Target, a phage tail protein from Burkholderiales (possibly a single domain of it): MTDPVFPKMDKEQDSKYYGVELEDPAMKSKMEGGYVVSRARHTRKPRKTFTTGYTGISEPDRARLEAFYELVRGGSMIFDWTDPVQKATYKVRFAEKIKFKYTGMGMARLWDVSLTLEQA

Starting design, a 77-residue minibinder: SLPGAEVLEEVRVDDDVRFLLLRDPEGNFFAEQLVDYDGVVYQYKLEMFDTEREARRRFEEMIAATRAALAAEAANN

The predicted pose of the binder on its target:
């Protein structure tokens, strides 16, 4: 079975929730201070953490994300996610629970969503 | 870097650290930090903003923080 794919949503991911950061505080310390060489030696490629999300998604889209989180057993399974900003597909896991915040207006049930993904 | 993105400004803070102010074709703006480590360029941070002003403020903030860290290390030696 191929890895699951992050579900297609009716709305694009929002700029207000997009960021990328590379793991390894030792590498950061080395680059800012330039001196801690021995601790920066890693045998594997450093991994990225992505922060992304949605503003004002519908209840069906919210439910779709919740179902997907359950499908991948939270942070257990690797899935394919396409970064909408960098236009690249990464193998990722959920690093944290999906955060849903109700923001509905009048008759519309709308949600803001925060996702934190870590590269596998 | 970003597909089709325009580099508005690039600042090198050390032999191994660069910062970029970017605009993509869709009109989004970015502050990006690149780090050279063992001959490989890594995207250390990338943050997106709706306006050039917001991105520039963050870009300048990141540069200032890195310069301050380097100065602090020098003073401790």
């Amino acid at each position: 079975m191929t890895d699951p794919v992050f579900p297609k949503m009716d709305k694009e991911q929002d700029s207000k929730y997009y960021g990328v950061e590379l793991e390894d505080p030792a590498m950061k310390s080395k680059m800012e201070g330039g001196y801690v060489v021995s601790r920066a030696r890693h045998t594997r490629k450093p991994r990225k953490t992505f922060t992304t999300g949605y503003t004002g998604i519908s209840e069906p889209d919210r439910a779709r994300l919740e179902a997907f989180y359950e499908l991948v057993r939270g942070g257990s399974m690797i899935f394919d996610w396409t970064d909408p900003v960098q236009k690249a597909t990464y193998k990722v896991r959920f690093a944290e629970k999906i955060k849903f915040k109700y923001t509905g207006m009048g008759m519309a049930r709308l949600w803001d969503v925060s996702l934190t993904l870590e590269q596998a | 870097s970003l597909p089709g993105a325009e580099v508005l400004e690039e600042v090198r803070v050390d032999d191994d650290v660069r910062f970029l102010l970017l605009r993509d074709p869709e009109g989004n703006f970015f502050a990006e930090q690149l780090v050279d480590y063992d001959g490989v360029v890594y995207q250390y941070k990338l943050e997106m903003f709706d306006t050039e002003r917001e991105a520039r403020r963050r870009f300048e903030e990141m540069i200032a923080a890195t310069r301050a860290a380097l100065a602090a290390e020098a003073a401790n030696n």

The site centres on a target strand running from Y18 to L22. The binder's fourth strand lies alongside it, with binder Y44 and L46 making backbone hydrogen bonds to target L22 and V20. Nearby, binder Q43 hydrogen bonds to target K48 and Q86, while binder L2, F30 and M48 gather around target V85. Further out, binder Y37 rests against target M27 and A40, and E73, on the binder's helix, meets target G33 and Y35.

Every structure and outcome here is computed, and none rests on a binding measurement. Each design adds substitutions to the best binder so far, called the incumbent, and is compared with it.

Design 1, L2D/P3D/Q43I, makes predicted binding much weaker. In the starting design, binder L2 lies against target V85 and Q86, and P3 grazes Q86. Aspartates put charge where these nonpolar side chains sat, and isoleucine cannot make the hydrogen bonds of binder Q43. Any of these could matter, but the variant has no reliable pose to inspect.

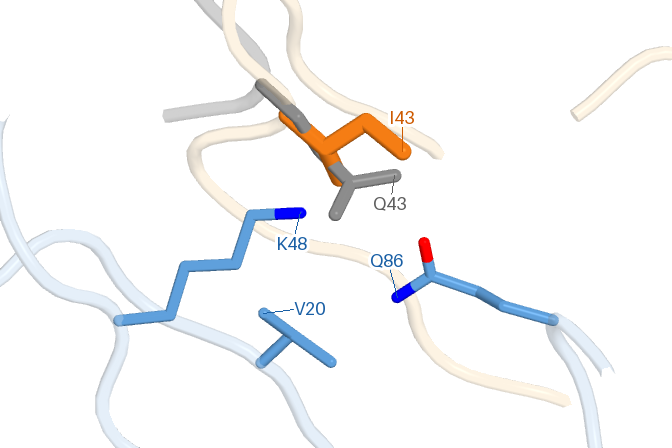
Q43I beside target V20, K48 and Q86, with the old side chain gray, the new one orange and target residues blue. The close-ups each come from a single predicted structure, whose polar contacts are dashed; only those that persist from model to model count as bonds in the text.

With L2D/Y44M, design 2, predicted affinity decreases. Binder Y44 both pairs with and leans on target L22. Methionine keeps the backbone groups but trades a flat ring for a flexible chain, and L2D again brings charge toward target V85. The placement is uncertain, and the two effects cannot be separated.

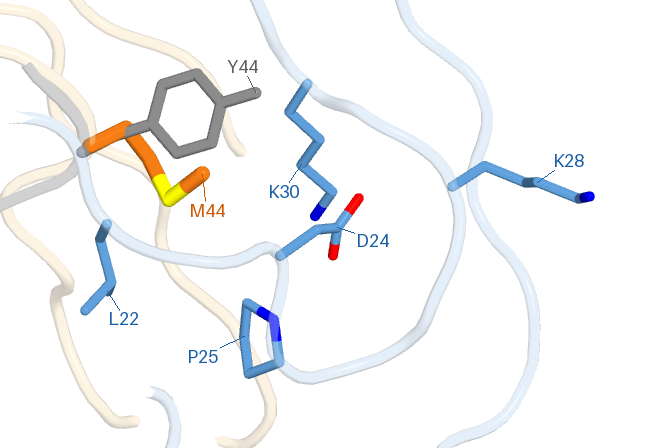
Y44M with target L22, D24, P25, K28 and K30.

Design 3, Y37H/Y44H, is predicted to be strongly deleterious. Binder Y37 covers target M27 and hydrogen bonds to the backbone of target A40. Histidine is aromatic but smaller and more polar, so it may cover target M27 and L22 less well than the tyrosines do. No dependable complex emerges to confirm this.

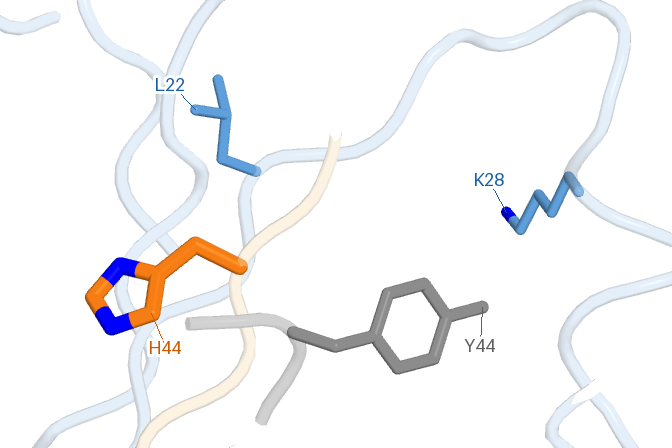
Y44H with target L22 and K28.

For design 4, Q43I/L46E, predicted binding is far weaker. Binder L46 nestles among target Y18, V20 and Q86, right at the strand pairing. A glutamate there would probably shed water without gaining a charged partner, while Q43I again removes a polar side chain. The model cannot settle on a pose.

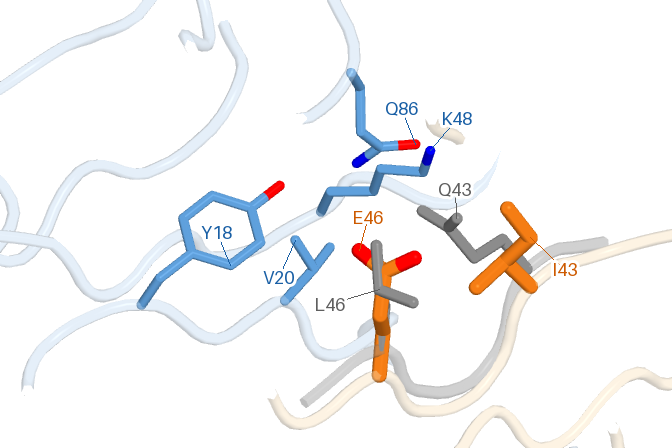
L46E and Q43I, laid onto the earlier design's pose, with target Y18, V20, K48 and Q86.

Design 5 carries Y44F/K45E, and predicted affinity decreases sharply. Binder position 44 loses only a hydroxyl, whereas position 45, which lies against target E21, reverses its charge. Repulsion between glutamates is a plausible cause, although without a trustworthy pose or a single substitution, the hydroxyl cannot be dismissed.

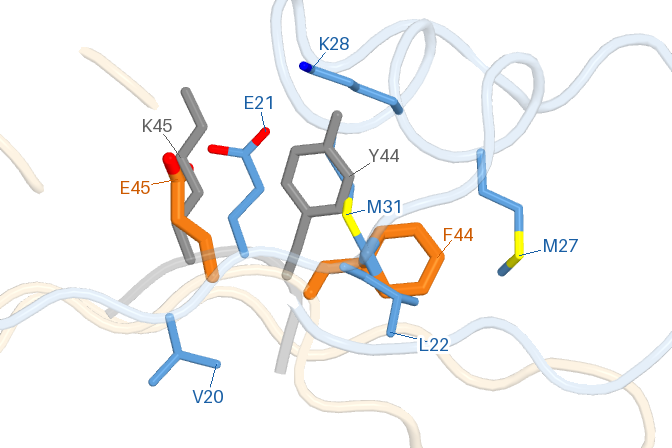
Y44F and K45E with target V20, E21, L22, M27, K28 and M31.

Y37L/L46Q, design 6, also leaves predicted binding much weaker, with no clear placement. Leucine at binder position 37 cannot reproduce the hydrogen bond to target A40. Glutamine at binder position 46 is uncharged, so this result and design 4 together hint that polarity itself is unwelcome beside target V20.

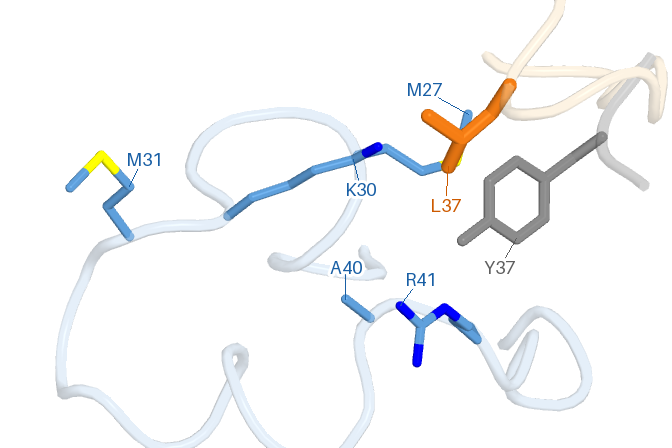
Y37L with target M27, K30, M31, A40 and R41.

Design 7, K45V/E73D, is predicted to be deleterious. Valine suits strands but lacks the reach and positive charge that binder K45 offers target E21. Aspartate shortens the binder side chain that meets target G33 and Y35. The bound arrangement is again unresolved, so both explanations are tentative.

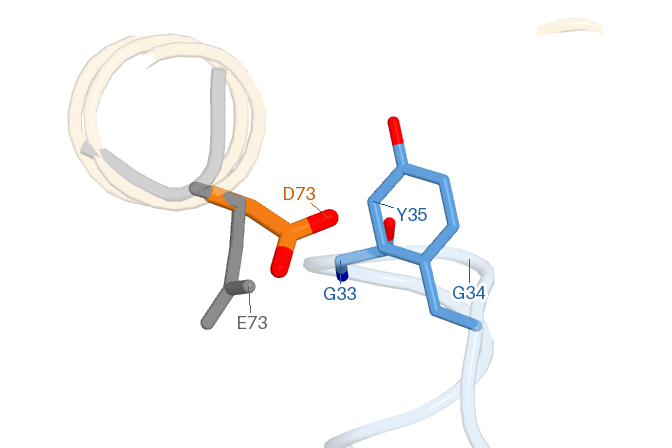
E73D, laid onto the earlier design's pose, with target G33, G34 and Y35.

In design 8, Y37W/A72F, predicted affinity increases. Binder position 37 gives up target M27 and A40, and its new tryptophan settles against target L22, P25 and P46. A broad ring suits these nonpolar side chains and may outweigh the lost hydrogen bond. Binder position 72 has no persistent contact before or after, though an indirect contribution is possible. This design becomes the incumbent.

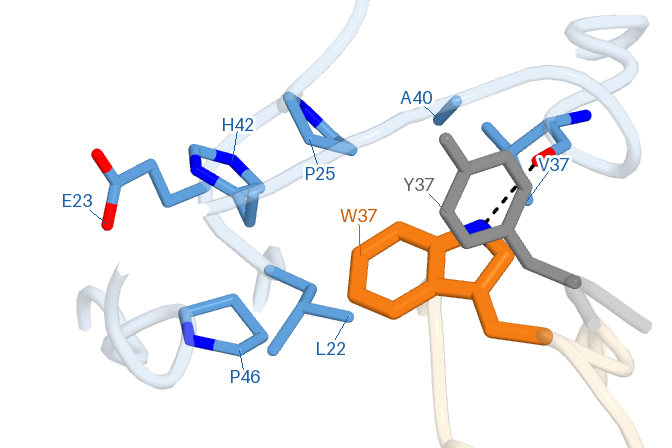
Y37W with target L22, P25, A40 and P46 among the surrounding residues.

Design 9, Q33I/D50E/N76H, is predicted to be neutral. Binder position 33 moves from grazing target G33, G34 and Y35 to grazing M31. Binder position 50 loses its hydrogen bond to target S15, and position 76 still has no steady partner. The pose shifts, bringing binder P3 onto target Q86 and binder W37 onto target M27, which may offset the loss. Design 8 stays.

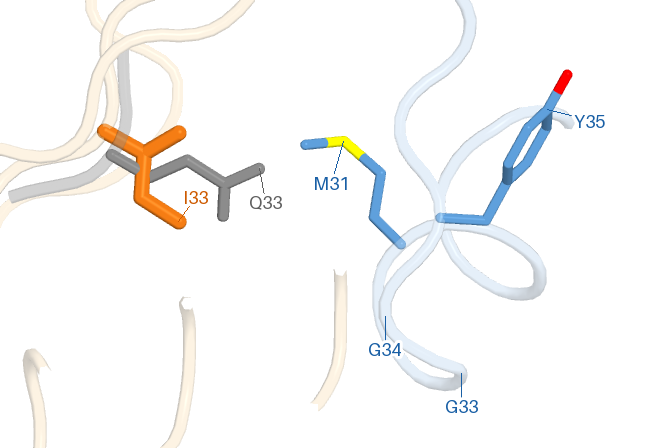
Q33I with target M31, G33, G34 and Y35.

With F30M/Q43E, design 10, predicted binding becomes far weaker and no credible pose remains. Methionine replaces the binder ring that sits on target V85. Glutamate might seem a good match for target K48, but unlike glutamine it cannot donate a side-chain hydrogen bond, which target Q86 may require. Either substitution could be responsible.

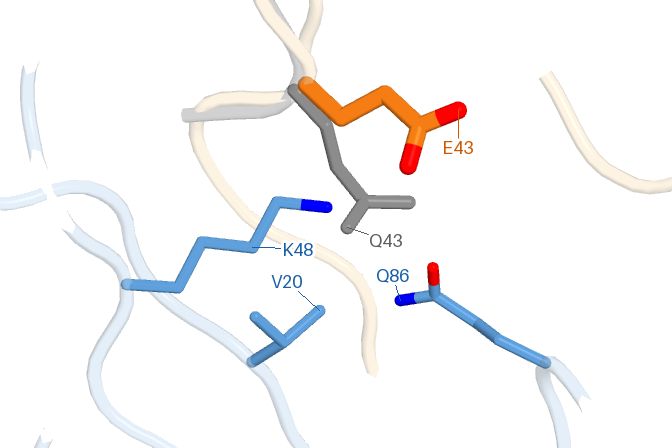
Q43E with target V20, K48 and Q86.

Design 11, D50E/N76H, leaves predicted affinity essentially unchanged. The longer acid at binder position 50 only brushes target K16 instead of bonding to S15, suggesting that this hydrogen bond is dispensable. Binder H76 again finds no lasting contact. Since design 9 differs only by Q33I, that substitution also appears neutral here. Neither design is carried forward.

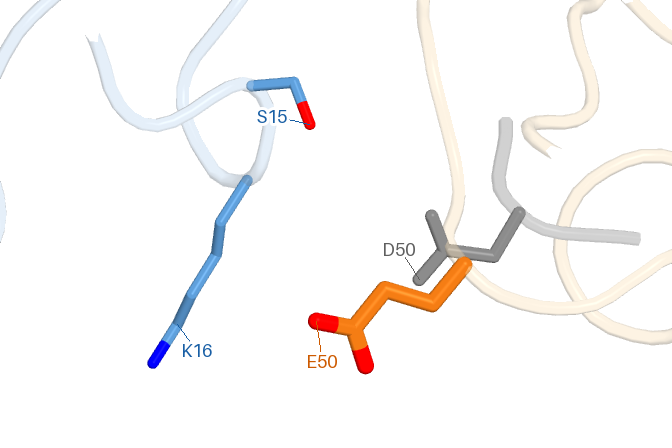
D50E with target S15 and K16.

For design 12, D24N/E73W, predicted binding is stronger. Binder E73 has no steady contact in the incumbent, and the tryptophan only skims target E32. Binder position 24 stays out of the interface. The pose shifts, so that binder P3 meets target Q86 and K87 while binder L46 leaves Q86. Local contacts do little to explain the gain, but both substitutions enter the incumbent.

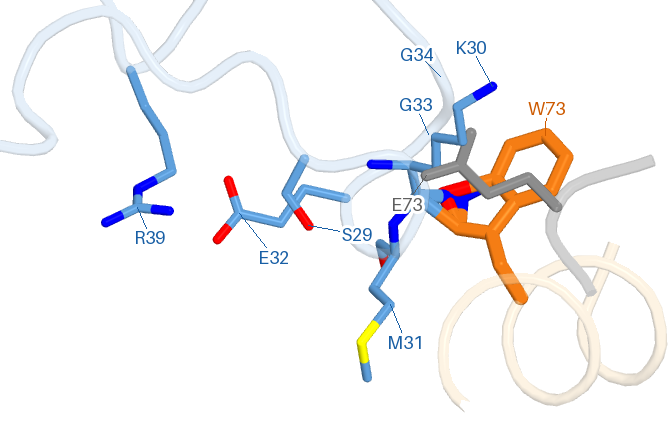
E73W with target residues S29 through G34 and R39.

Design 13, F19V/V40E/N76H, is predicted to be beneficial. Binder positions 19 and 40 make no steady target contact before or after, but H76 now rests on target Y35, ring against ring. Binder V35 gains target M31, binder W37 gains target K30, and binder Y44 shifts its packing from target L22 to K28. N76H accompanied neutral results twice before, so its value may depend on the other substitutions present. All three are kept in the new incumbent.

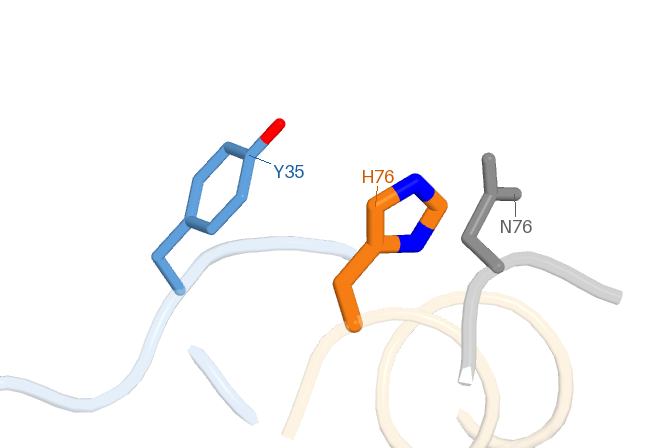
N76H with target Y35, the old binder laid onto the new pose.

Predicted affinity decreases steeply in design 14, E26R/A69D. Binder position 26 exchanges a salt bridge with target K87 for one with target E12. Binder A69 sits against target E32, and the aspartate loses that contact, plausibly through repulsion. Binder Y44 also loses its hydrogen bond to target E32 and its contact with K28, and binder W37 leaves target K30. The replacement salt bridge apparently cannot compensate.

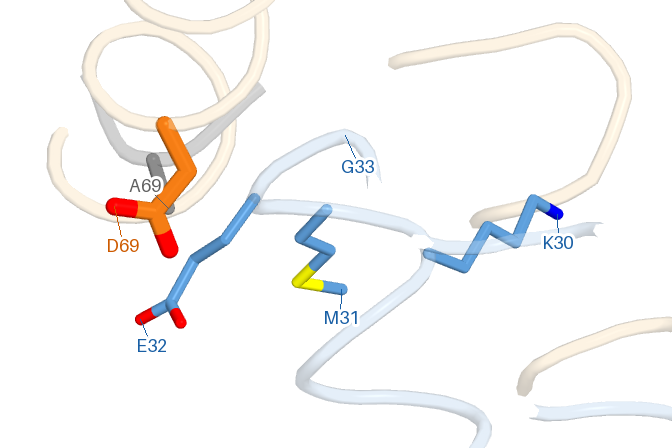
A69D with target K30, M31, E32 and G33.

Design 15, E47N/F72M, makes predicted binding weaker. Binder position 47 only grazes target Y18 and G19 in either form. Binder F72 now spreads across target G33, G34 and Y35 in the incumbent, whereas methionine reaches only G33. Glycines leave the backbone exposed, and a flat ring probably covers it better. Other contacts rearrange too, with binder M48 losing its backbone pairing to target Y18.

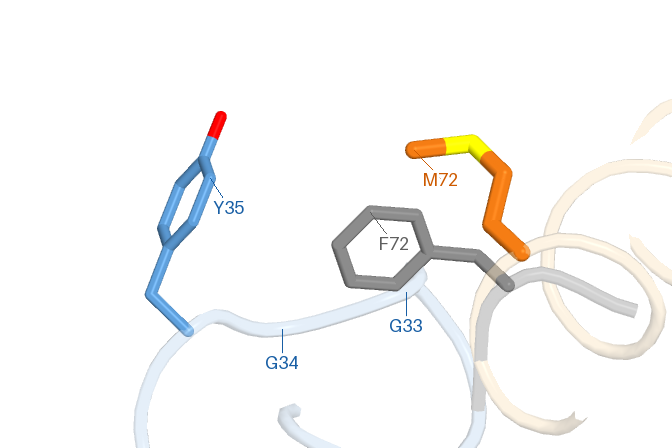
F72M with target G33, G34 and Y35.

W37Y/F72A, design 16, is predicted to be deleterious. It reverses design 8 within the current incumbent. Binder W37 spans target A26, M27 and K30, but tyrosine keeps only M27. Alanine at binder position 72 loses the target's glycine loop, and binder N77 lets go of target G34, Y35 and V36. The large rings seem to help as a pair, though their shares are unknown.

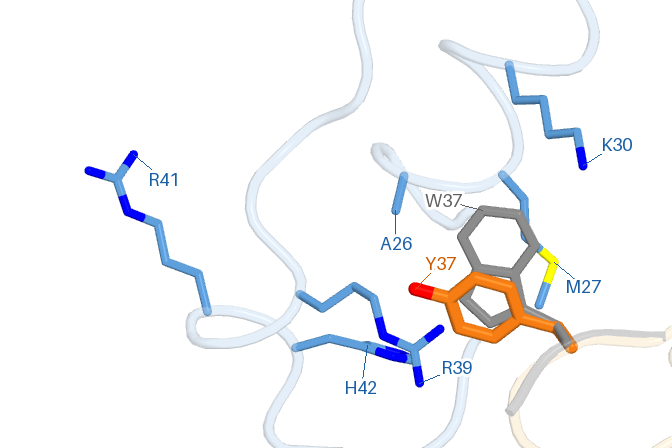
W37Y with target A26, M27, K30, R39, R41 and H42.

In design 17, D16A/Q43A, predicted binding is much weaker. Binder D16 forms a salt bridge with target K30 in the incumbent, and binder Q43 still bonds to target K48 and Q86. Alanine can do neither job, and the variant cannot be placed with confidence. Isoleucine, glutamate and alanine at binder position 43 all accompany large losses, though never as lone substitutions.

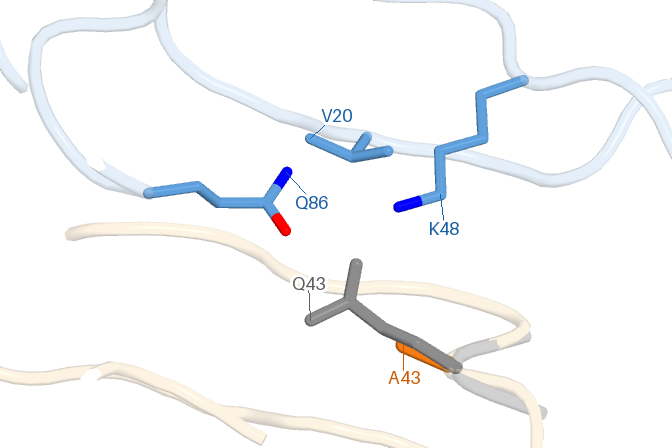
Q43A with target V20, K48 and Q86.

Design 18, Y44E/W73E, is predicted to be highly deleterious. Binder E44 retains the backbone pairing with target L22 and finds P25 and the backbone of A26 and M27. It forfeits the tyrosine's packing on target M27, K28 and M31 and its hydrogen bond to E32. Binder W73 covers target S29, K30, G34 and V36 in the incumbent, while glutamate merely brushes M31. New hydrogen bonds seem a poor exchange for so much buried surface.

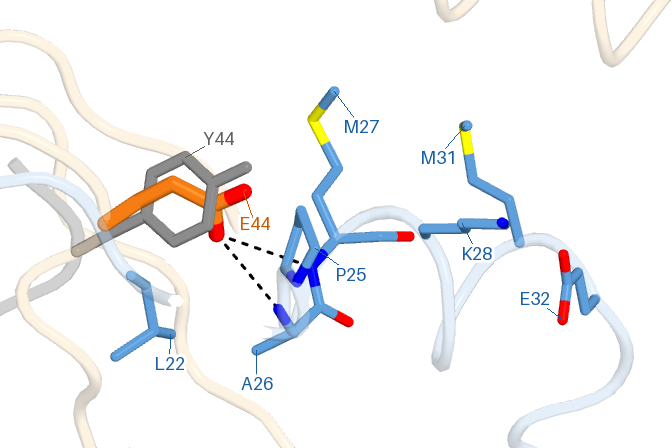
Y44E with target L22, P25, A26, M27, K28, M31 and E32.

With K45N/D50N/T66M, design 19, predicted affinity decreases. Binder K45 lies against target E21 and forms a salt bridge with E32, but the shorter, neutral asparagine only skims target V20 and E21. Binder N50 preserves the hydrogen bond to target S15, and binder M66 turns a glancing contact with target M31 into firm packing. Binder Y44 and A69 also lose target E32, so losing the lysine is the likeliest cause.

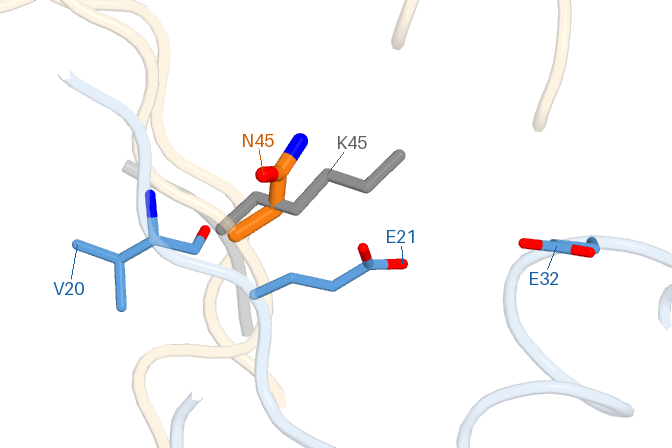
K45N with target V20, E21 and E32.

The best design overall is design 13, which carries F19V/D24N/Y37W/V40E/A72F/E73W/N76H. Its modelled interface is confident, and its predicted binding is much stronger than that of the starting design.

Final sequence: SLPGAEVLEEVRVDDDVRVLLLRNPEGNFFAEQLVDWDGEVYQYKLEMFDTEREARRRFEEMIAATRAALAFWAAHN

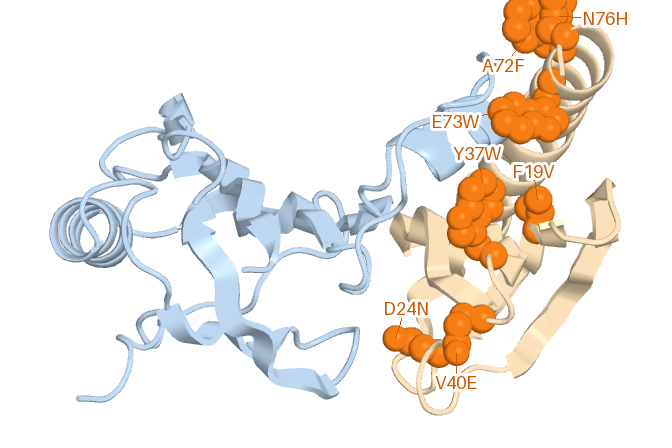
The whole final complex, with the target pale blue, the binder pale orange and the side chains that differ from the start as orange spheres.

Because the substitutions come in groups, the preferences at individual positions are inferences. The predictions favor a binder strand that pairs with target Y18, V20 and L22 through binder M48, L46 and Y44. Along it, they favor glutamine at 43 for target K48 and Q86, tyrosine at 44 for target M27, K28, M31 and E32, lysine at 45 for the target's acidic E21 and E32, and a nonpolar side chain at 46 against target V20. Binder L2 and F30 supply nonpolar cover for target V85.

Around target A26 to V36, the predictions favor large rings: binder W37 against the target's short helix, and binder F72, W73 and perhaps H76 along the loop that follows. Binder A69 is small and uncharged beside target E32, while the binder's acidic D16 and E26 complement target K30 and K87. Binder positions 33 and 50 appear more tolerant. The changes to avoid are adding acids near target E21 or E32, putting polar groups at binder position 46, replacing binder Q43, Y44 or K45, and shrinking the rings that cover the target's helix and glycine loop.